The target is a beta-hydroxyacyl-ACP dehydratase from a marine metagenome: MKDRSLNIDEIMEYLEITPPFLMIDYVERLIPGKSCYAIKRLKKDDWFFKCHLEREKLMPGALQIEAMLQTLVLAIYTIQGHEGKLSYVTDISTKLLSSISPDSQLDIYADLLSYKRGVAKGVVKTMVGNVKVCQGEFTLISPHDMPLPKTS

The starting binder is a nanobody (VHH) of 123 residues: QVQLVESGGGLVQAGGSLRLSCAASGRTSGINIVGWFRQAPGKERESVAAIIWGLGITHYADSVKGRFTISRDNSKNTVYLQMNSLKPEDTAVYYCAAVVQGPGGGVEVDDYWGQGTQVTVSS

Predicted complex (target, then binder):
Amino acid sequence: MKDRSLNIDEIMEYLEITPPFLMIDYVERLIPGKSCYAIKRLKKDDWFFKCHLEREKLMPGALQIEAMLQTLVLAIYTIQGHEGKLSYVTDISTKLLSSISPDSQLDIYADLLSYKRGVAKGVVKTMVGNVKVCQGEFTLISPHDMPLPKTS
Amino acid sequence: QVQLVESGGGLVQAGGSLRLSCAASGRTSGINIVGWFRQAPGKERESVAAIIWGLGITHYADSVKGRFTISRDNSKNTVYLQMNSLKPEDTAVYYCAAVVQGPGGGVEVDDYWGQGTQVTVSS
């Protein structure tokens, strides 16, 4: 498999997610079915700093989780044969380890650990500089990939 | 362990309806997804429909879209396949299957299958 990068238009096409809910800006390195490294650059005027606990000036934890999930989903949706198909998150387990302020760059690293019998499992971590600020474990279900019977 | 028992098969005239049931028992909290499959004589087994256990999101083969509906009764651990506008081409043994989270967690999943129920659509 060969590495890819994705611009924002390609990301939106794969994810079918657009601003303002889109939480990643571009993909630096993608290996379909294996891993995705994405980048989000936070700005002081991002919408969520204005309408979620405005006095705190911190990135909402739920959106940190969403950014991790969108990054993992790109490793799934870029698999050959997944075109026009969807996978649905069913389990999320995360740790929010450090607060994230405006003007931070998020480096988001997703690894797809397993994708079999319609069940995908992956882990994601987010770095700001050398600091891991959050991590997650995710399970997604792809109903179009439900297994055929074993006949052995 | 999960056990699956199908019911509701039978003989029906073209244009008719049948409802299949798949009753799940055992470690049902670990079920991720349930699907219906079918195998006609002389053909390979094929997927028909699937439902995500908790979310209720569904997927259908193109050949059955608009005619078949998969659903789940949360109170009874039962998945249904409502088959309307049946055609002779729908004649097959129908199986339900579940993909279940392995007991130790992690990345392992197992699949479990029912024994099947015959559906015969006469012209």

The site combines target strands, carrying Tyr88, Thr90, Leu113, Ser114, Lys116, Val119, Lys121 and Ile141, with loops at Arg117 and Gly118 and from Pro143 to Pro149. The binder's CDR1 lies over the nonpolar patch around Val119 and Ile141, CDR2 covers Tyr88, Thr90 and Pro143, and CDR3 runs along the basic Lys116, Arg117 and Lys121.

Residues are numbered sequentially along each chain, not by an antibody scheme. All structures and outcomes here come from computer predictions evaluated at the interface, not from measurements.

## Trial 1: Leu55Gly and Gly106Thr

Two binder mutations come together. Leu55Gly removes a CDR2 side chain resting on target Thr90, and Gly106Thr replaces a CDR3 glycine whose backbone hydrogen-bonds to target Lys121. Predicted affinity is lower, so the starting design remains the running best.

Gly55 has no lasting contact and Thr106 only grazes Lys121. New contacts from binder Ile52, Gln101 and Val107 apparently fail to compensate, though either mutation could be responsible.

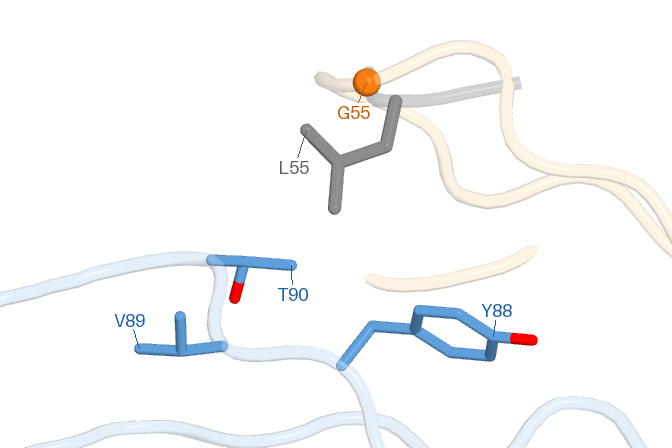
Leu55Gly beside target Tyr88, Val89 and Thr90, with the old residue in gray, the new in orange and the target in blue. Only one of the repeated predictions is pictured each time, with dashes for its possible hydrogen bonds; only those that persist from model to model count as bonds in the text.

## Trial 2: Ala98Lys

Ala98Lys puts a long, charged side chain at the base of CDR3, where alanine just brushes target Met146. The modelled interface deteriorates sharply, and the binder can no longer be placed reliably. Lysine may be too large, or too costly to shield from water, beside this nonpolar residue.

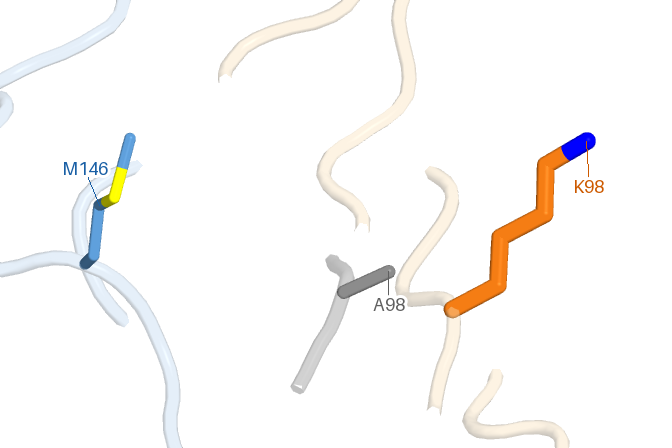
Ala98Lys near target Met146.

## Trial 3: Val99His

Val99His alters a CDR3 residue nestled against target Arg117, Val119 and Met146. The variant is far inferior by the score and yields no trustworthy binding arrangement. A polar ring probably fits poorly in a space occupied by a compact hydrocarbon side chain.

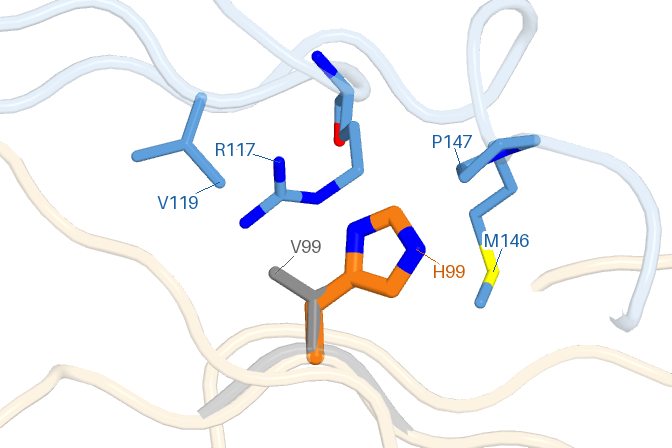
Val99His with target Arg117, Val119, Met146 and Pro147.

## Trial 4: Gly102Ser

Gly102Ser adds a small polar side chain at a CDR3 position with no persistent target contact. Predicted affinity is essentially unchanged, and the mutation is not kept. Serine also stays clear of the target, which likely explains the tolerance, although binder Val109 loses contact with target Lys116.

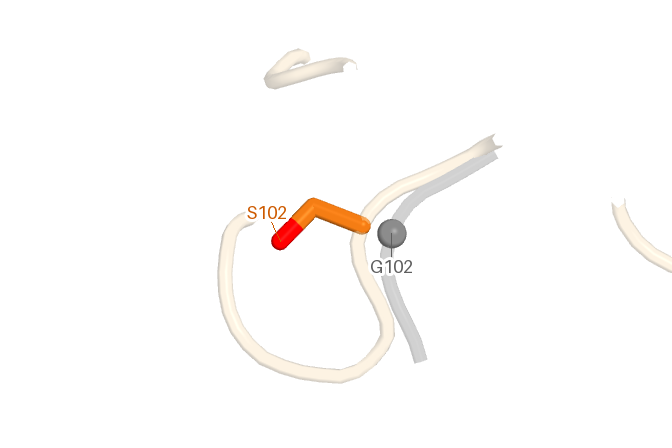
Gly102Ser, with no target residue near enough to draw.

## Trial 5: Asp111Glu

Asp111Glu lengthens a CDR3 acid that lies against target Arg117 and forms a salt bridge with it. The two designs are about level by the score, and aspartate stays. Glutamate preserves both interactions, suggesting that either acid can reach the arginine in this setting.

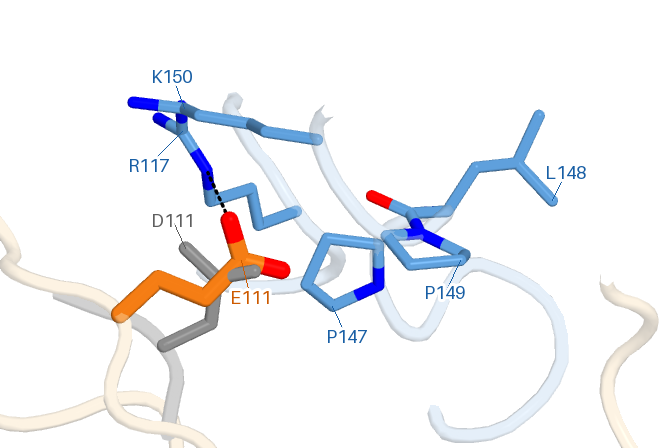
Asp111Glu with target Arg117, Pro147, Leu148, Pro149 and Lys150.

## Trial 6: Val34Met

Val34Met places a longer, unbranched side chain in CDR1, where valine makes only glancing contact with target Met146. The mutation is predicted to stabilize the complex and enters the running best.

Methionine touches Met146 just as lightly, and binder Val99 loses contact with target Val119, so these contacts do not explain the gain. Altered packing within the nanobody is one possibility.

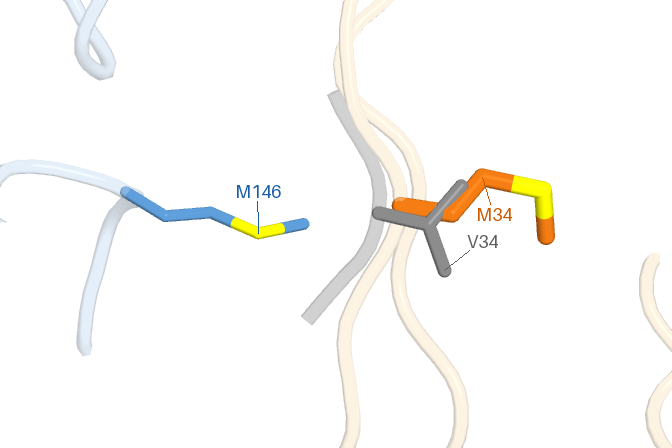
Val34Met near target Met146.

## Trial 7: Asp111Glu alongside Met34

Asp111Glu is now made in the Met34 design, where the aspartate touches target Pro147 as well as pairing with Arg117. Predicted affinity is lower, and aspartate is retained.

Glutamate keeps the salt bridge but loses Pro147, while binder Asn32 parts from target Ile141. The shorter acid seems to fit this design more closely, showing how a mutation that is neutral in one background can carry a cost in another.

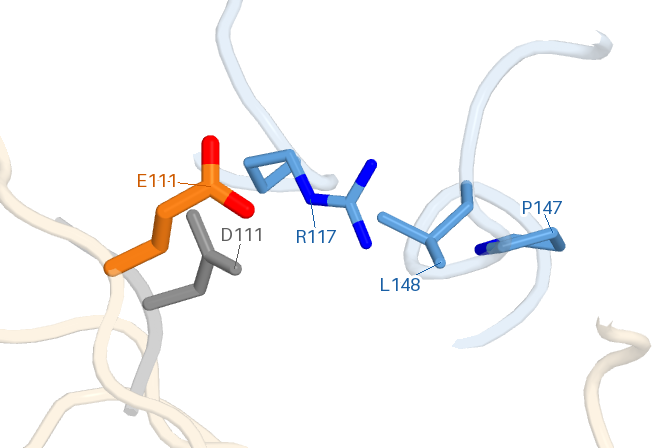
Asp111Glu with target Arg117, Pro147 and Leu148.

## Trial 8: Asp111Trp

Asp111Trp exchanges the same acid, with its contacts to target Arg117 and Pro147, for a large aromatic residue. This is predicted to destabilize the complex severely, and no dependable placement of the binder emerges. Loss of the negative charge and the added bulk may both contribute.

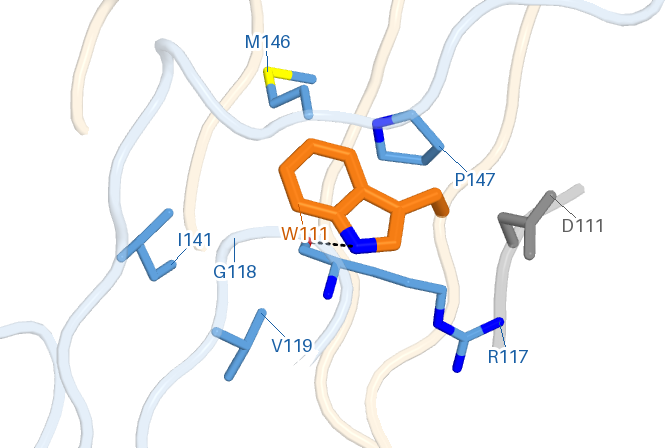
Asp111Trp with target Arg117, Gly118, Val119, Ile141, Met146 and Pro147.

## Trial 9: Val109Ile and Asp111Gln

Val109Ile enlarges a CDR3 residue that contacts target Lys116, Arg117 and Val119 and hydrogen-bonds to Arg117 through its backbone. With it, Asp111Gln neutralizes the arginine's salt-bridge partner. Predicted affinity is much lower, and neither mutation is kept.

Ile109 retains the backbone bond but loses Lys116. Gln111 hydrogen-bonds to Arg117 and to the backbone of target Pro147, while binder Val99 loses that proline. Neutral hydrogen bonds may be a poor substitute for the charge pair, but the two mutations' effects cannot be separated.

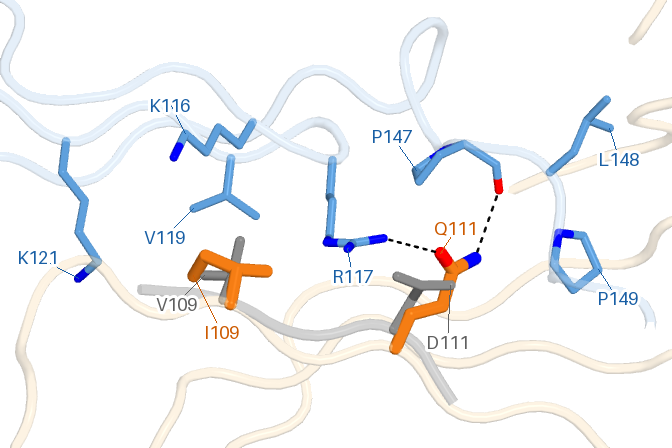
Val109Ile and Asp111Gln with target Lys116, Arg117, Val119, Lys121 and Pro147 to Pro149.

## Trial 10: Gly35Glu and Leu55Met

Gly35Glu adds an acid in CDR1, where glycine skims target Met146, and Leu55Met replaces the leucine lying on target Thr90. The modelled interface deteriorates greatly, leaving the binder's position uncertain. As with Ala98Lys, a bulky charge near Met146 is a plausible cause, though neither mutation is tested alone.

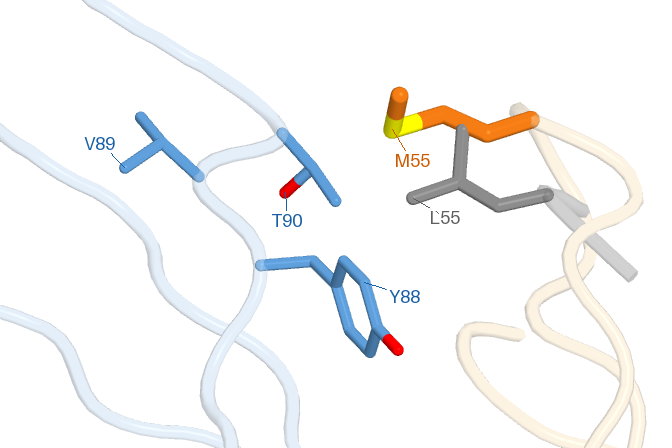
Leu55Met beside target Tyr88, Val89 and Thr90.

## Trial 11: Leu55Tyr and Gly106Pro

Leu55Tyr brings an aromatic ring to the contact with target Thr90, while Gly106Pro changes the residue whose backbone bonds to target Lys121. By the score the pair is far inferior, and no convincing bound arrangement is found. Proline may forbid the loop shape that glycine allows, tyrosine may crowd the target strand, or both.

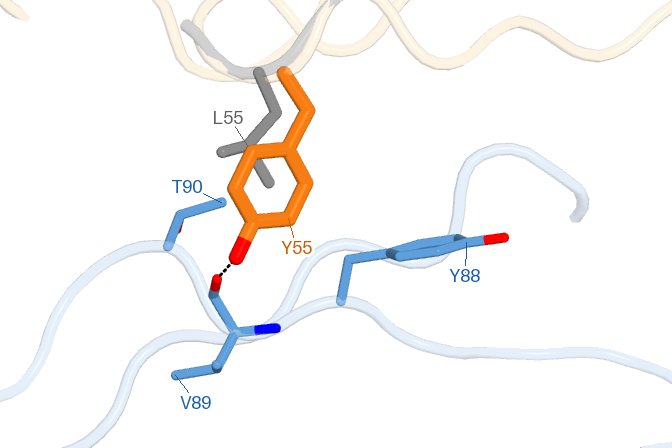
Leu55Tyr beside target Tyr88, Val89 and Thr90.

## Trial 12: Gly106Ser

Gly106Ser alone makes a modest addition to the glycine that bonds to target Lys121. It is predicted to destabilize the complex, so glycine stays.

Serine scarcely reaches Lys121, and binder Gln101 loses its own hydrogen bond to that lysine. Since the threonine variant also loses the backbone bond and the proline variant fares badly, this turn probably depends on glycine's conformational freedom.

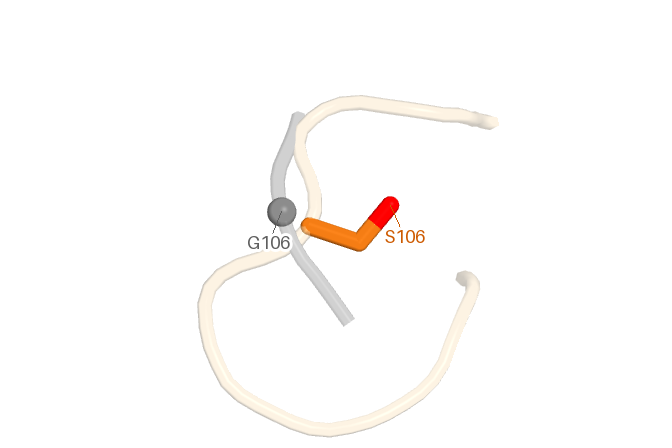
Gly106Ser, with no target residue within drawing range.

## Trial 13: Ile33Phe

Ile33Phe enlarges a CDR1 residue seated against target Ile141, Pro143 and Met146. Predicted affinity is lower than for the running best.

The ring gives up Pro143 but reaches target Arg117, Gly118, Val119 and Pro147. Meanwhile binder Phe37 loses target Leu148, and binder Val99 loses Met146. Phenylalanine appears to win its wider reach at its neighbors' expense.

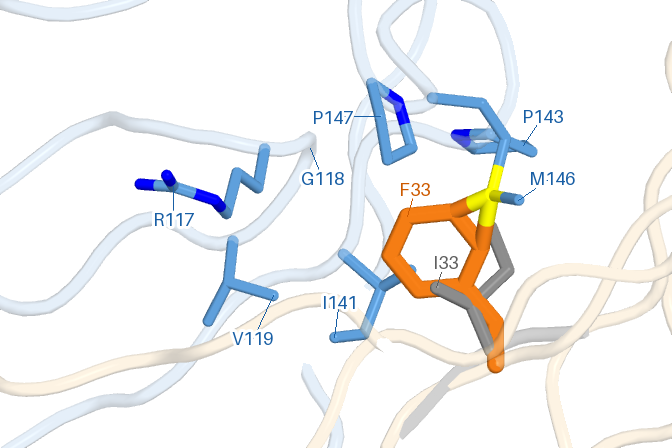
Ile33Phe among target Arg117 to Val119, Ile141, Pro143, Met146 and Pro147.

## Trial 14: Leu55Gly

Leu55Gly, this time alone, removes the side chain covering target Thr90. The modelled interface deteriorates, and leucine is retained. Glycine makes no sustained contact, although binder Val99 regains target Val119. With the mutation isolated, it is reasonable to infer that leucine's contact with the threonine is useful.

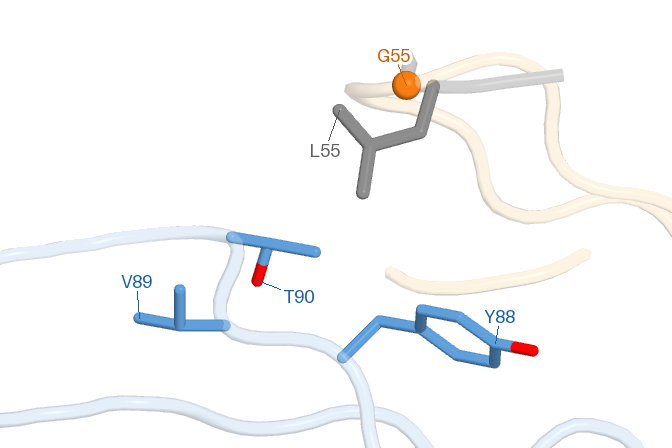
Leu55Gly beside target Tyr88, Val89 and Thr90.

## Trial 15: Asn32Leu

Asn32Leu swaps a CDR1 amide lying against target Val119 and Ile141 for a hydrocarbon of similar size. The variant is superior by the score, and Leu32 joins Met34 in the running best.

Leucine contacts Val119 but no longer Ile141. The benefit therefore probably comes from matching chemistry, since leucine can cover a nonpolar surface without sacrificing hydrogen bonds to water as asparagine does.

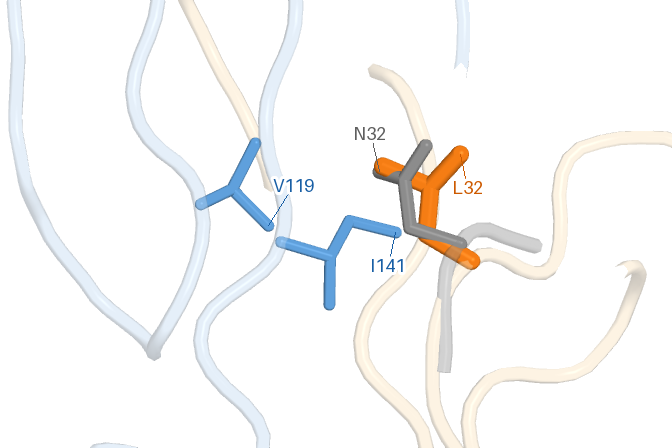
Asn32Leu with target Val119 and Ile141.

## Trial 16: Gly54Ser and Val107Thr

Gly54Ser changes a CDR2 residue with no regular target contact, and Val107Thr introduces a hydroxyl where CDR3 meets target Leu113 and Ser114. Predicted affinity is higher, and both mutations are carried forward.

Ser54 lightly brushes target Thr90, while Thr107, shaped much like valine, keeps the same partners. These small differences do not clearly account for the result, and neither mutation can be credited alone.

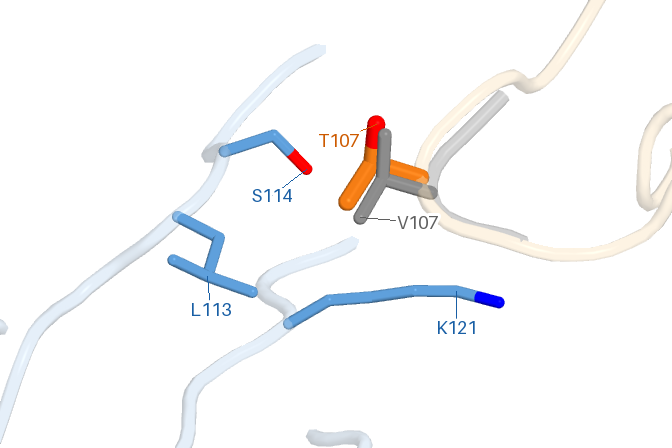
Val107Thr with target Leu113, Ser114 and Lys121.

## Trial 17: Val109Trp

Val109Trp puts a bulky ring where valine touches target Lys116, Arg117 and Val119 and bonds through its backbone to Arg117. The mutation is predicted to destabilize the complex and is set aside.

Tryptophan extends to target Ser114 and Lys121 and hydrogen-bonds to the Lys116 backbone. However, the bond to Arg117 disappears, as does that between binder Gln101 and Lys121. Those losses likely outweigh the added contact.

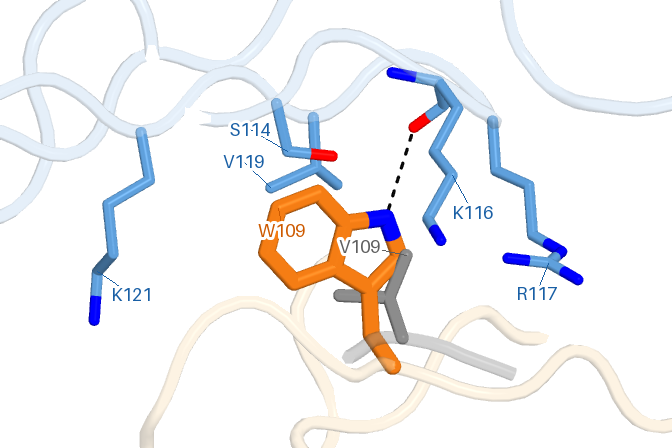
Val109Trp with target Ser114, Lys116, Arg117, Val119 and Lys121.

## The resulting design

The overall best carries Asn32Leu, Val34Met, Gly54Ser and Val107Thr: QVQLVESGGGLVQAGGSLRLSCAASGRTSGILIMGWFRQAPGKERESVAAIIWSLGITHYADSVKGRFTISRDNSKNTVYLQMNSLKPEDTAVYYCAAVVQGPGGGTEVDDYWGQGTQVTVSS

It is far superior to the starting design by the score, although its interface is predicted with only moderate confidence.

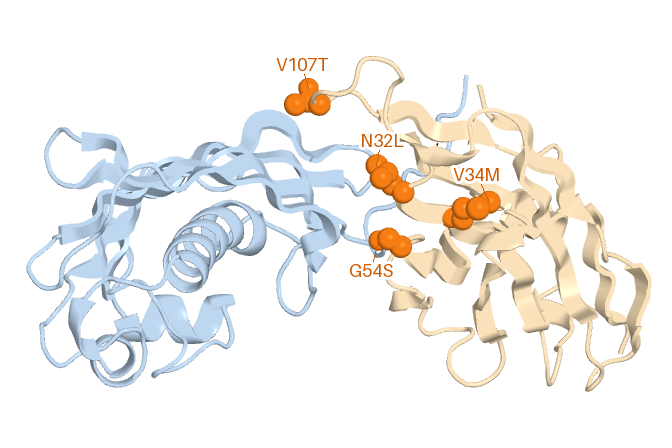
The final complex, with the target pale blue, the binder pale orange and the side chains that differ from the start as orange spheres.

## What the predictions favor

Over the target's nonpolar patch of Val119, Ile141, Met146 and Pro147, the predictions favor medium-sized aliphatic side chains: binder Leu32, Ile33 and Val99. Methionine is preferred to valine at binder position 34, for unclear reasons. Framework Phe37, Arg45 and Trp113 cover the target loop from Met146 to Pro149, and binder Ala50, Ile52, Ile57 and His59 cover the area around target Tyr88 and Pro143, though none of these is varied. Binder Leu55 is favored against target Thr90, and the small polar Ser54 and Thr107 are supported only as a pair.

Along the target's basic stretch, the predictions favor an acid at binder position 111, preferably aspartate, facing Arg117, and a compact valine at 109. Binder Gly106 and Gln101 supply hydrogen bonds to target Lys121, while the untested Glu108 pairs with target Lys116.

The changes to avoid in the binder are charged side chains near target Met146, replacement of Gly106, removal of the Leu55 side chain or the charge at 111, and aromatic rings at 33, 99, 109 or 111. In these models, a side chain that fits its place and preserves its neighbors' interactions does better than a larger one that reaches more of the target.